# A nanobody against an FAD-binding protein from Acidianus

The target was an FAD-binding FR-type domain-containing protein from Acidianus, possibly a single domain of it.

Target sequence: MDAKILSIDKVGDKLIMKLDTKLNFKPGNTIDVIFDNDKRTFSIASSPFEDFLMFATKIRNSAFKQRLSTLKPGDKLSFEGPFEDEFVIKDSDEYVFITKGIGITPIRSMILYLLKDKPKSKIILFYEPDDDGTILFKEDLEKVAKFEKPSADELRPYQDALFYISGMPTNTKEYAKLALDAGGKTGKIIIEPFSGYP

Starting nanobody: QVQLQESGGGLVQPGGSLTLSCAASGYFLVLYIVGWFRQAPGKENEGVAAIDGGDGSTTYADSVKGRFTISRDNAKDTVYLRMNSLKPEDTAIYYCASKPISYGRNAPFKYWGQGTQVTVSS

Here is the predicted structure of the unmutated complex.
């Protein structure tokens, strides 16, 4: 599939890209962005209710990421998807999201969907800023977010919630331990460790 | 990046024993189901054994029951397959695979290792 680029924004070392297309997807789905014989998987950061398809990535010195950073609004981008795995919204009265940095991308999609689709559900986000201090999508998320790493004591009231945890593998492991220490259940801790493709 | 690395494959005589290891990086094994699968030449990939990292419960294929033992070390995020009384029919590439417990028992395995060769012959 091809789509025109609506906008490209840089926030610290992050690139946020909006595409002029509306894809049928569930929050947590991914796309593969394609250059010739090379491709990279990105979590969809837009909600299914938004009129654009959005993803974000950390800019690195790979040829793929450098080529992404040369694109301009109006350029075409090729992608495949959506791809679905088990990191999707499941039914609950209570949702706890825990992430850091670029790990926010599927979680933004989930939270914006839930706020519209399940307005009576309890939602809390613990969003640890990236190492450079950046917080993506702050205005979209601040009504339900604490911009900090949680403690196990803070999580203890939510031990029966569905936990959604995303980010780099070392971060997801640490956050999962906090949820378990707080009394979270192994079957109700849903994780999406990100690959670290340059 | 989440990666699974098998080790411990090799050549062994019939009736011999071998222990395979599956080391995970980027994992908190307590949240995962880990399975061993094998593929013999010209055959379909088949499940051999699985362990729930959270509660330690195990399952085995009928063909290996009583001969193979799956175990875990959550402190090392490592799963082991001890294979005793090996037969020529056990010759295959053995793959470690994992999925989060939250995905449910019927979900497909998500992460796969590269495989390790086990050859049972005289």
């Amino acid at each position: 599939m091809d789509a025109k680029i609506l906008s490209i924004d840089k926030v610290g070392d992050k690139l946020i890209m909006k595409l002029d297309t509306k894809l049928n997807f569930k929050p947590g789905n991914t796309i593969d962005v394609i250059f010739d014989n090379d491709k990279r998987t990105f979590s969809i950061a837009s909600s299914p209710f938004e009129d654009f398809l959005m993803f974000a990535t950390k800019i690195r010195n790979s040829a793929f990421k450098q080529r992404l950073s040369t694109l301009k609004p109006g350029d075409k981008l090729s992608f495949e998807g959506p791809f679905e795995d088990e990191f999707v919204i499941k039914d609950s009265d209570e949702y706890v999201f825990i992430t850091k940095g670029i790990g926010i991308t599927p979680i933004r999609s989930m939270i914006l969907y839930l706020l519209k689709d399940k307005p009576k559900s309890k939602i809390i986000l613990f969003y640890e800023p990236d190492d450079d201090g950046t917080i993506l999508f702050k205005e979209d998320l601040e009504k339900v977010a604490k911009f900090e790493k949680p403690s196990a004591d803070e999580l203890r009231p939510y031990q029966d919630a569905l936990f959604y945890i995303s980010g780099m593998p070392t971060n997801t492991k640490e956050y999962a331990k906090l949820a378990l220490d707080a009394g979270g259940k192994t079957g109700k801790i849903i994780i999406e460790p990100f690959s670290g493709y340059p | 990046q989440v990666q699974l690395q098998e080790s411990g494959g090799g050549l062994v005589q019939p009736g011999g024993s071998l222990t395979l290891s599956c080391a995970a990086s980027g994992y908190f094994l307590v949240l995962y189901i880990v399975g061993w699968f094998r593929q013999a030449p010209g055959k379909e990939n088949e499940g051999v054994a699985a362990i729930d990292g959270g509660d330690g419960s195990t399952t085995y294929a009928d063909s290996v029951k009583g001969r193979f033992t799956i175990s875990r070390d959550n402190a090392k995020d490592t799963v082991y397959l001890r294979m005793n009384s090996l037969k020529p029919e056990d010759t295959a590439i053995y793959y470690c695979a994992s999925k989060p417990i939250s995905y449910g028992r019927n979900a497909p395995f998500k992460y796969w290792g590269q495989g390790t060769q086990v050859t049972v012959s005289s």

All structures and outcomes described here were computed predictions, unverified by measurement. Residues are numbered sequentially along each chain.

In the starting design, CDR1 lay against a target helix and the neighbouring strand. Its Phe28 rested on Lys173, Ala176, Lys177 and Leu180, its Leu31 on Leu180, Thr186 and Ile189, and its Tyr32 on Ile191. From CDR3, Ile101 met the target's Thr186, Ser102 sat against Gly187 and Ile190, Tyr103 and Ala107 touched Glu86, and Lys110 formed salt bridges with Asp85 and Glu192. The framework added contacts from its first two residues and a salt bridge from Asp77 to the target's Lys173. This design was the first reference, the running best against which a candidate was judged.

(1) The predicted verdict on S102T was essentially unchanged binding. Threonine kept the hydrogen bond from its backbone to the target's Lys90 and the packing against Gly187 and Ile190, but lost serine's bond to the Ile189 backbone. That bond appeared dispensable. The reference stayed as it was.

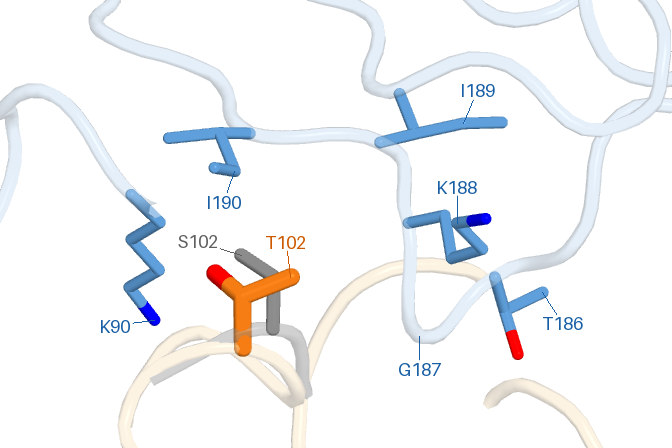
S102T near target Lys90, Gly187, Ile189 and Ile190, with the old side chain gray, the new one orange and target residues blue. In every panel, a dashed line is a polar contact in that particular model; only those that persist from model to model count as bonds in the text.

(2) S102A was worth a look, because it improved predicted binding. Like threonine, alanine gave up the bond to the target's Ile189 while keeping the Lys90, Gly187 and Ile190 contacts. Since only alanine helped, the site probably preferred a small nonpolar group to a hydroxyl, which is costly to strip of water. This candidate became the reference.

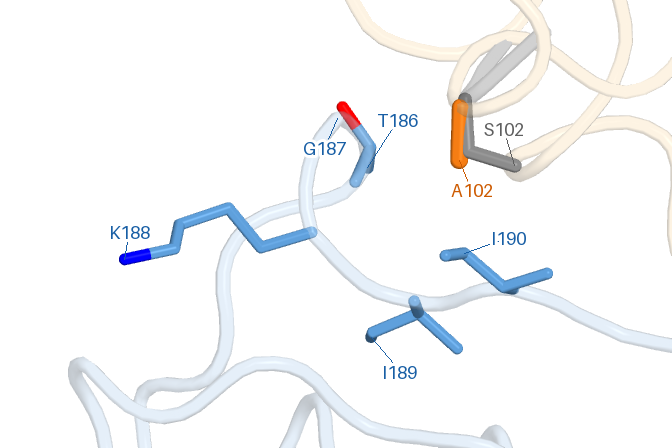
S102A beside target Gly187, Ile189 and Ile190.

(3) L31M likely left complex formation unaffected. Methionine retained leucine's contacts with the target's Leu180, Thr186 and Ile189 and also reached Ala176. This largely hydrophobic patch seemed to accept either nonpolar side chain, and Leu31 was kept.

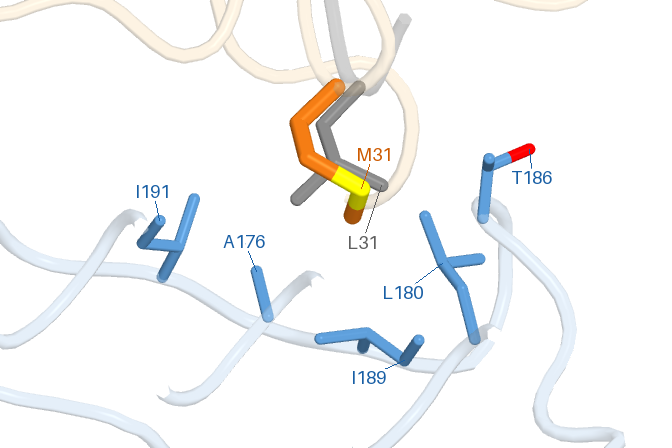
L31M among target Ala176, Leu180, Thr186 and Ile189.

(4) With I101F applied, predicted binding was greatly reduced. Isoleucine had rested on the target's Thr186, whereas the mutant could not be placed reliably on the target. An aromatic ring may have fitted poorly against this loop, though there were no dependable contacts to confirm it. The mutation was dropped.

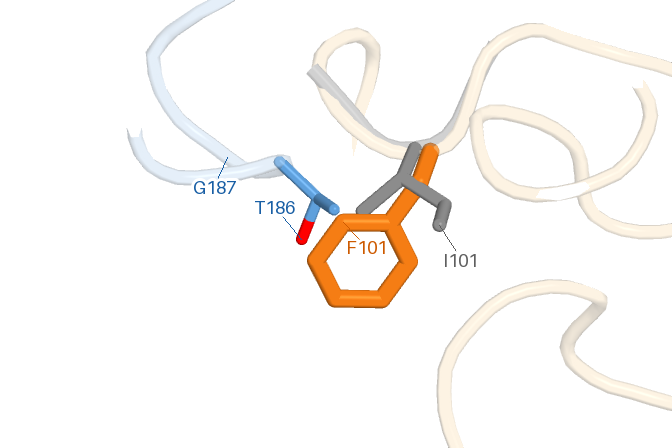
I101F beside target Thr186 and Gly187.

(5) For Y103L, the computed verdict was little change in binding. In the reference, tyrosine touched the target's Glu86 and hydrogen-bonded to Glu192; leucine kept only the Glu86 contact. Among other shifts, the binder's Lys110 gained a salt bridge to Glu86 while Ala107 lost touch with it. Gains and losses may have balanced, and the reference stood.

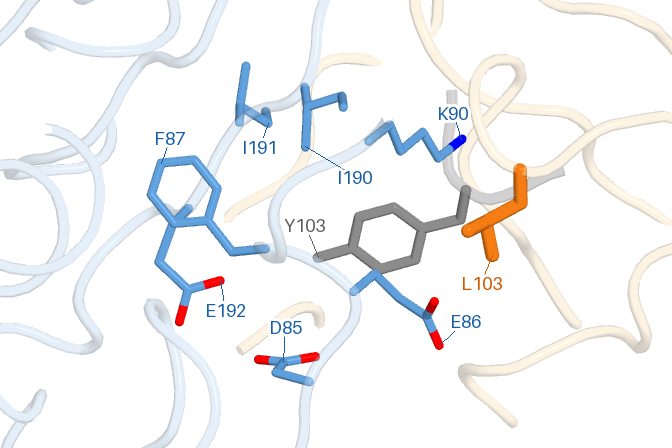
Y103L near target Glu86, Lys90, Ile190 and Glu192.

(6) I101H merited attention because it severely impaired predicted binding. Histidine only grazed the target's Thr186 and Gly187, and the binder's Pro100, Ala102 and Tyr103 each lost a contact along target residues 190 to 192. Together with the phenylalanine result, this suggested that a flat ring could not replace the branched aliphatic side chain. Ile101 was retained.

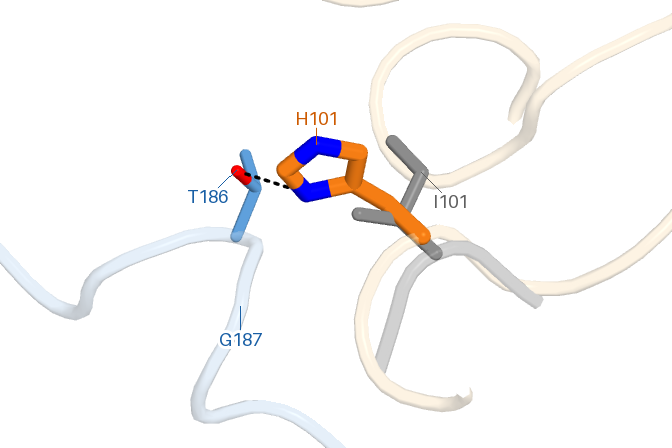
I101H beside target Thr186 and Gly187.

(7) P100F likely disfavored complex formation. Proline had touched only the target's Ile191, and phenylalanine added Glu86 and Ile190. However, among other changes, the binder's Tyr103 lost its bond to Glu192 and Ala107 its contact with Glu86. The ring perhaps made room for itself at its neighbours' expense, and it was not adopted.

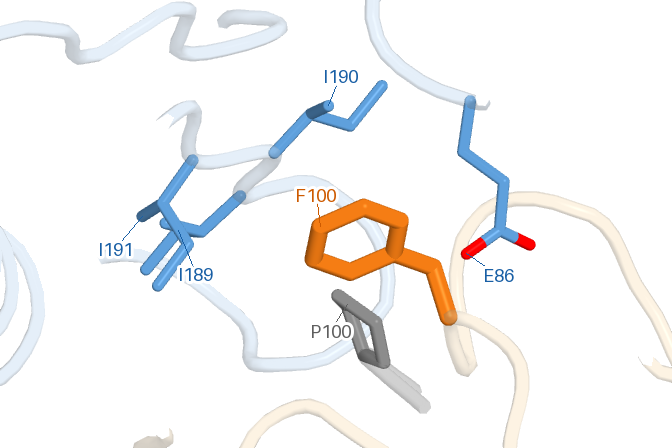
P100F near target Glu86, Ile190 and Ile191.

(8) With A107N applied, binding was expected to weaken. Alanine had lain against the target's Glu86, but asparagine found no lasting partner, and the binder's Pro100 and Tyr103 lost their contacts with Ile191 and Glu192. The larger polar group may have unsettled the loop. Ala107 stayed.

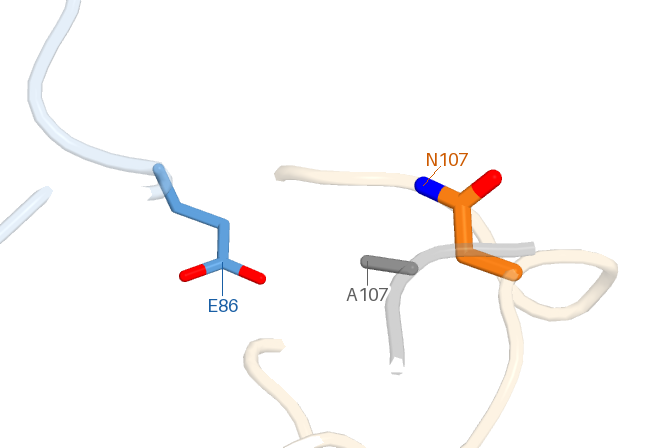
A107N beside target Glu86.

(9) The predicted verdict on P100Q was improved binding. Where proline had simply rested on the target's Ile191, glutamine packed against Glu86 and Ile190, hydrogen-bonded to Glu86 through both backbone and side chain, and bonded to the Ile191 backbone. Proline has no backbone NH to donate, so supplying one plausibly contributed. This candidate, carrying S102A and P100Q, became the reference.

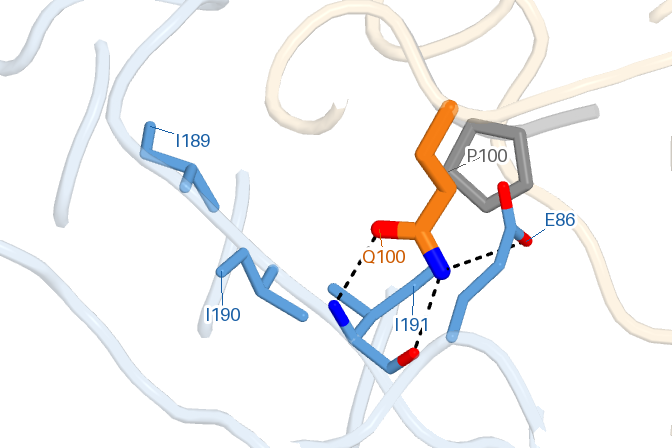
P100Q near target Glu86, Ile190 and Ile191.

(10) L31R was worth examining, because it sharply impaired modelled binding. Leucine had been nestled against the target's Thr186, Ile189 and Ile191, but with arginine no trustworthy arrangement of the complex emerged. Because methionine had been tolerated, the probable cause was a long, charged group in a mostly nonpolar site. The mutation was discarded.

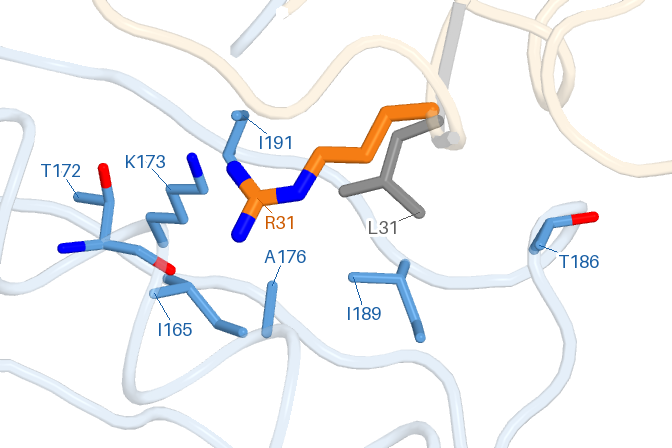
L31R, laid onto the earlier design's pose, among target Ala176, Thr186, Ile189 and Ile191.

(11) K110G likely had little effect on complex formation. Lysine had leaned on the target's Asp85 and Glu86, while glycine made no persistent contact. Despite the complementary charges, lysine seemed to contribute little, as is common where water competes for charged groups. The reference was unchanged.

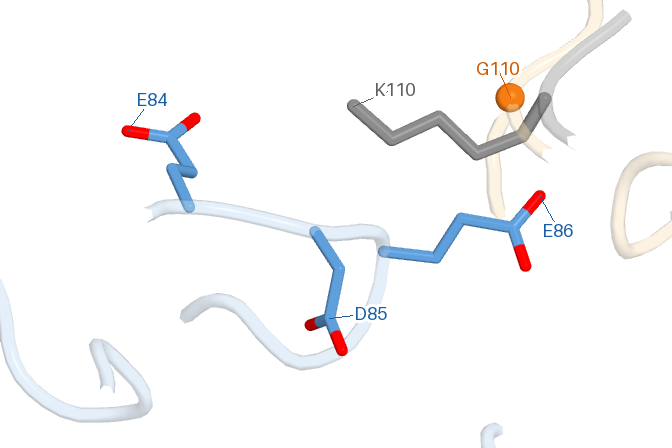
K110G near target Glu84, Asp85 and Glu86.

(12) With N106S applied, predicted binding was maintained. Neither side chain engaged the target consistently, which fitted the neutral result. Elsewhere, the binder's Lys110 gained a bond to the target's Glu84 backbone, and Tyr111 lost its packing against Asp85. Asn106 was kept.

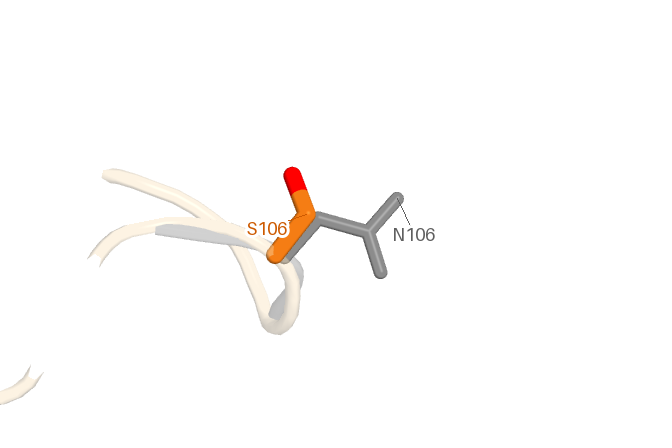
N106S, with no target residue close enough to be drawn.

(13) The computed verdict on Q100L was similar binding. Leucine lost glutamine's side-chain hydrogen bonds but preserved the bond from its backbone to the target's Glu86, along with packing against Glu86 and Ile190. The earlier gain therefore probably owed little to the side-chain amide. Phenylalanine had touched the same residues without making the backbone bond. Gln100 remained.

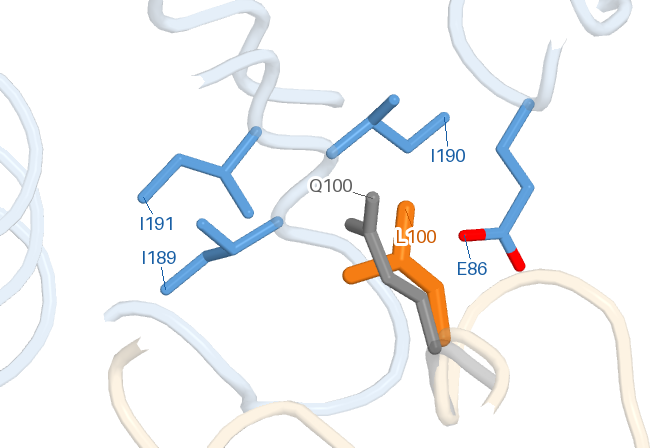
Q100L near target Glu86, Ile190 and Ile191.

(14) Y103L was worth a second look, because it now improved predicted binding. With Gln100 present, tyrosine had been bonded to the backbones of the target's Glu86 and Val88 and had also touched Lys90 and Ile190. Leucine touched only Glu86, while the binder's Gln100 gained packing against Ile191 and Lys110 a bond to the Glu84 backbone. These contacts did not readily explain the gain, but the contrast with candidate 5 suggested that it depended on position 100. This candidate became the reference.

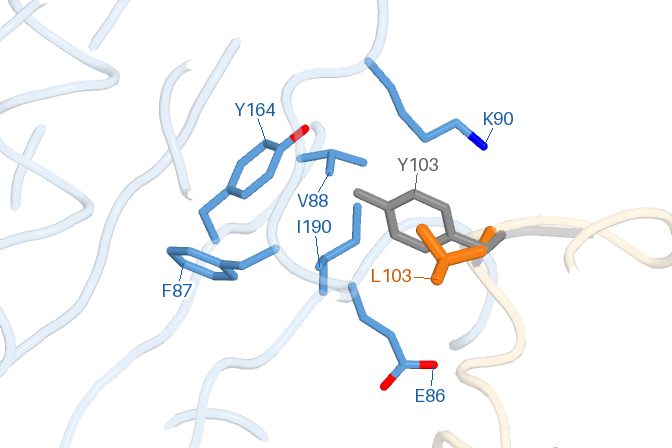
Y103L near target Glu86, Val88, Lys90 and Ile190.

(15) K110R likely left complex formation unaffected. Arginine kept the contact with the target's Glu86 but lost lysine's contacts with Glu84 and Asp85. As with glycine, the result implied that little depended on this side chain. Lys110 was retained.

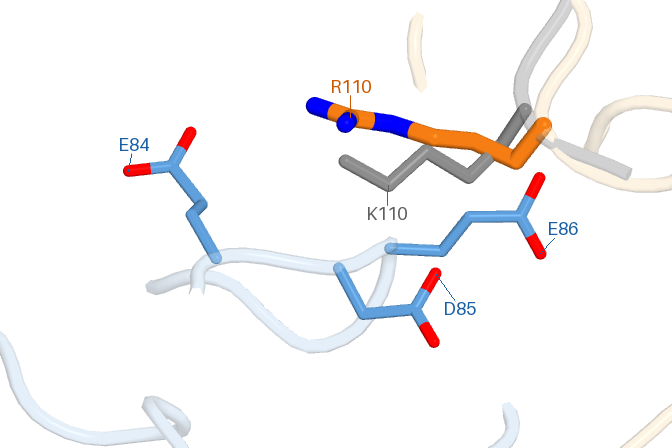
K110R near target Glu84, Asp85 and Glu86.

(16) With L103W applied, binding was expected to hold steady. Tryptophan still touched the target's Glu86 and added a bond from its backbone to Lys90. The binder's Lys110 gained a salt bridge to Asp85, but Gln100 lost its hold on Glu86. The exchanges may have cancelled, so small size alone seemed not to explain leucine's advantage over tyrosine. Leu103 stayed.

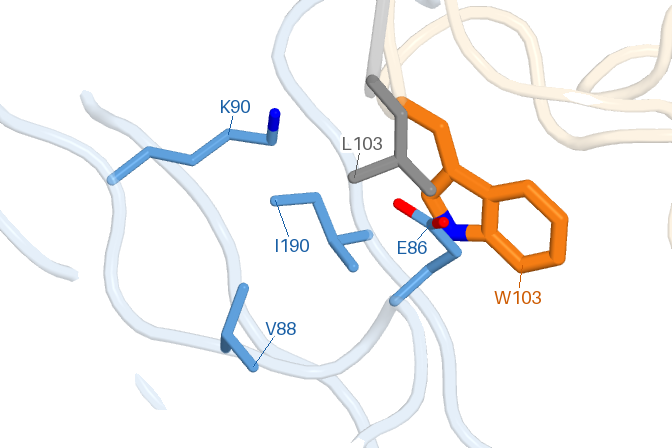
L103W near target Glu86, Val88, Lys90 and Ile190.

(17) The predicted verdict on N106S, now alongside Leu103, was again unchanged binding. Neither asparagine nor serine made a sustained contact with the target, and the mutation was not carried forward.

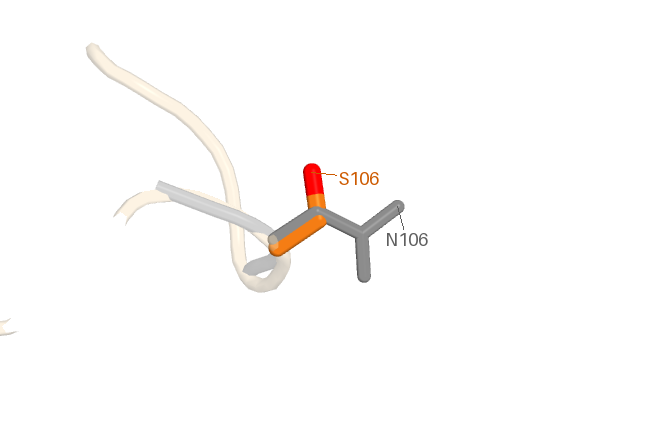
N106S, with no target residue within drawing range.

The best design overall was candidate 14, which combined P100Q, S102A and Y103L. Its predicted binding was far better than that of the starting design, and its interface was modelled with confidence.

Final nanobody: QVQLQESGGGLVQPGGSLTLSCAASGYFLVLYIVGWFRQAPGKENEGVAAIDGGDGSTTYADSVKGRFTISRDNAKDTVYLRMNSLKPEDTAIYYCASKQIALGRNAPFKYWGQGTQVTVSS

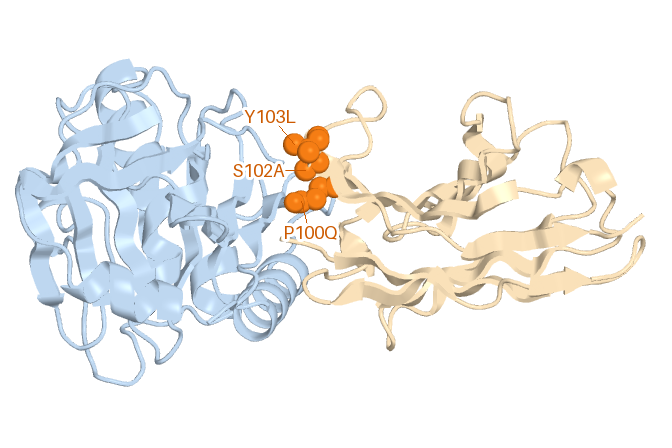
The whole final complex, with the target pale blue, the binder pale orange and the side chains that differ from the start as orange spheres.

The predictions favored a binder that laid nonpolar side chains along the target's Thr186 to Ile191 and reached across to Glu86. On the binder, this meant leucine or methionine at 31, isoleucine at 101 and a small alanine at 102. Position 100 did best with glutamine or leucine, each offering Glu86 a backbone hydrogen bond. With Gln100 present, leucine was preferred to tyrosine at 103, and tryptophan did about as well as leucine. The binder's Phe28, Tyr32 and Asp77 kept their contacts but were never varied, while positions 106 and 110 tolerated the mutations tried. The predictions argued most strongly against arginine at 31 and aromatic rings at 101, and also against phenylalanine at 100 and asparagine in place of Ala107.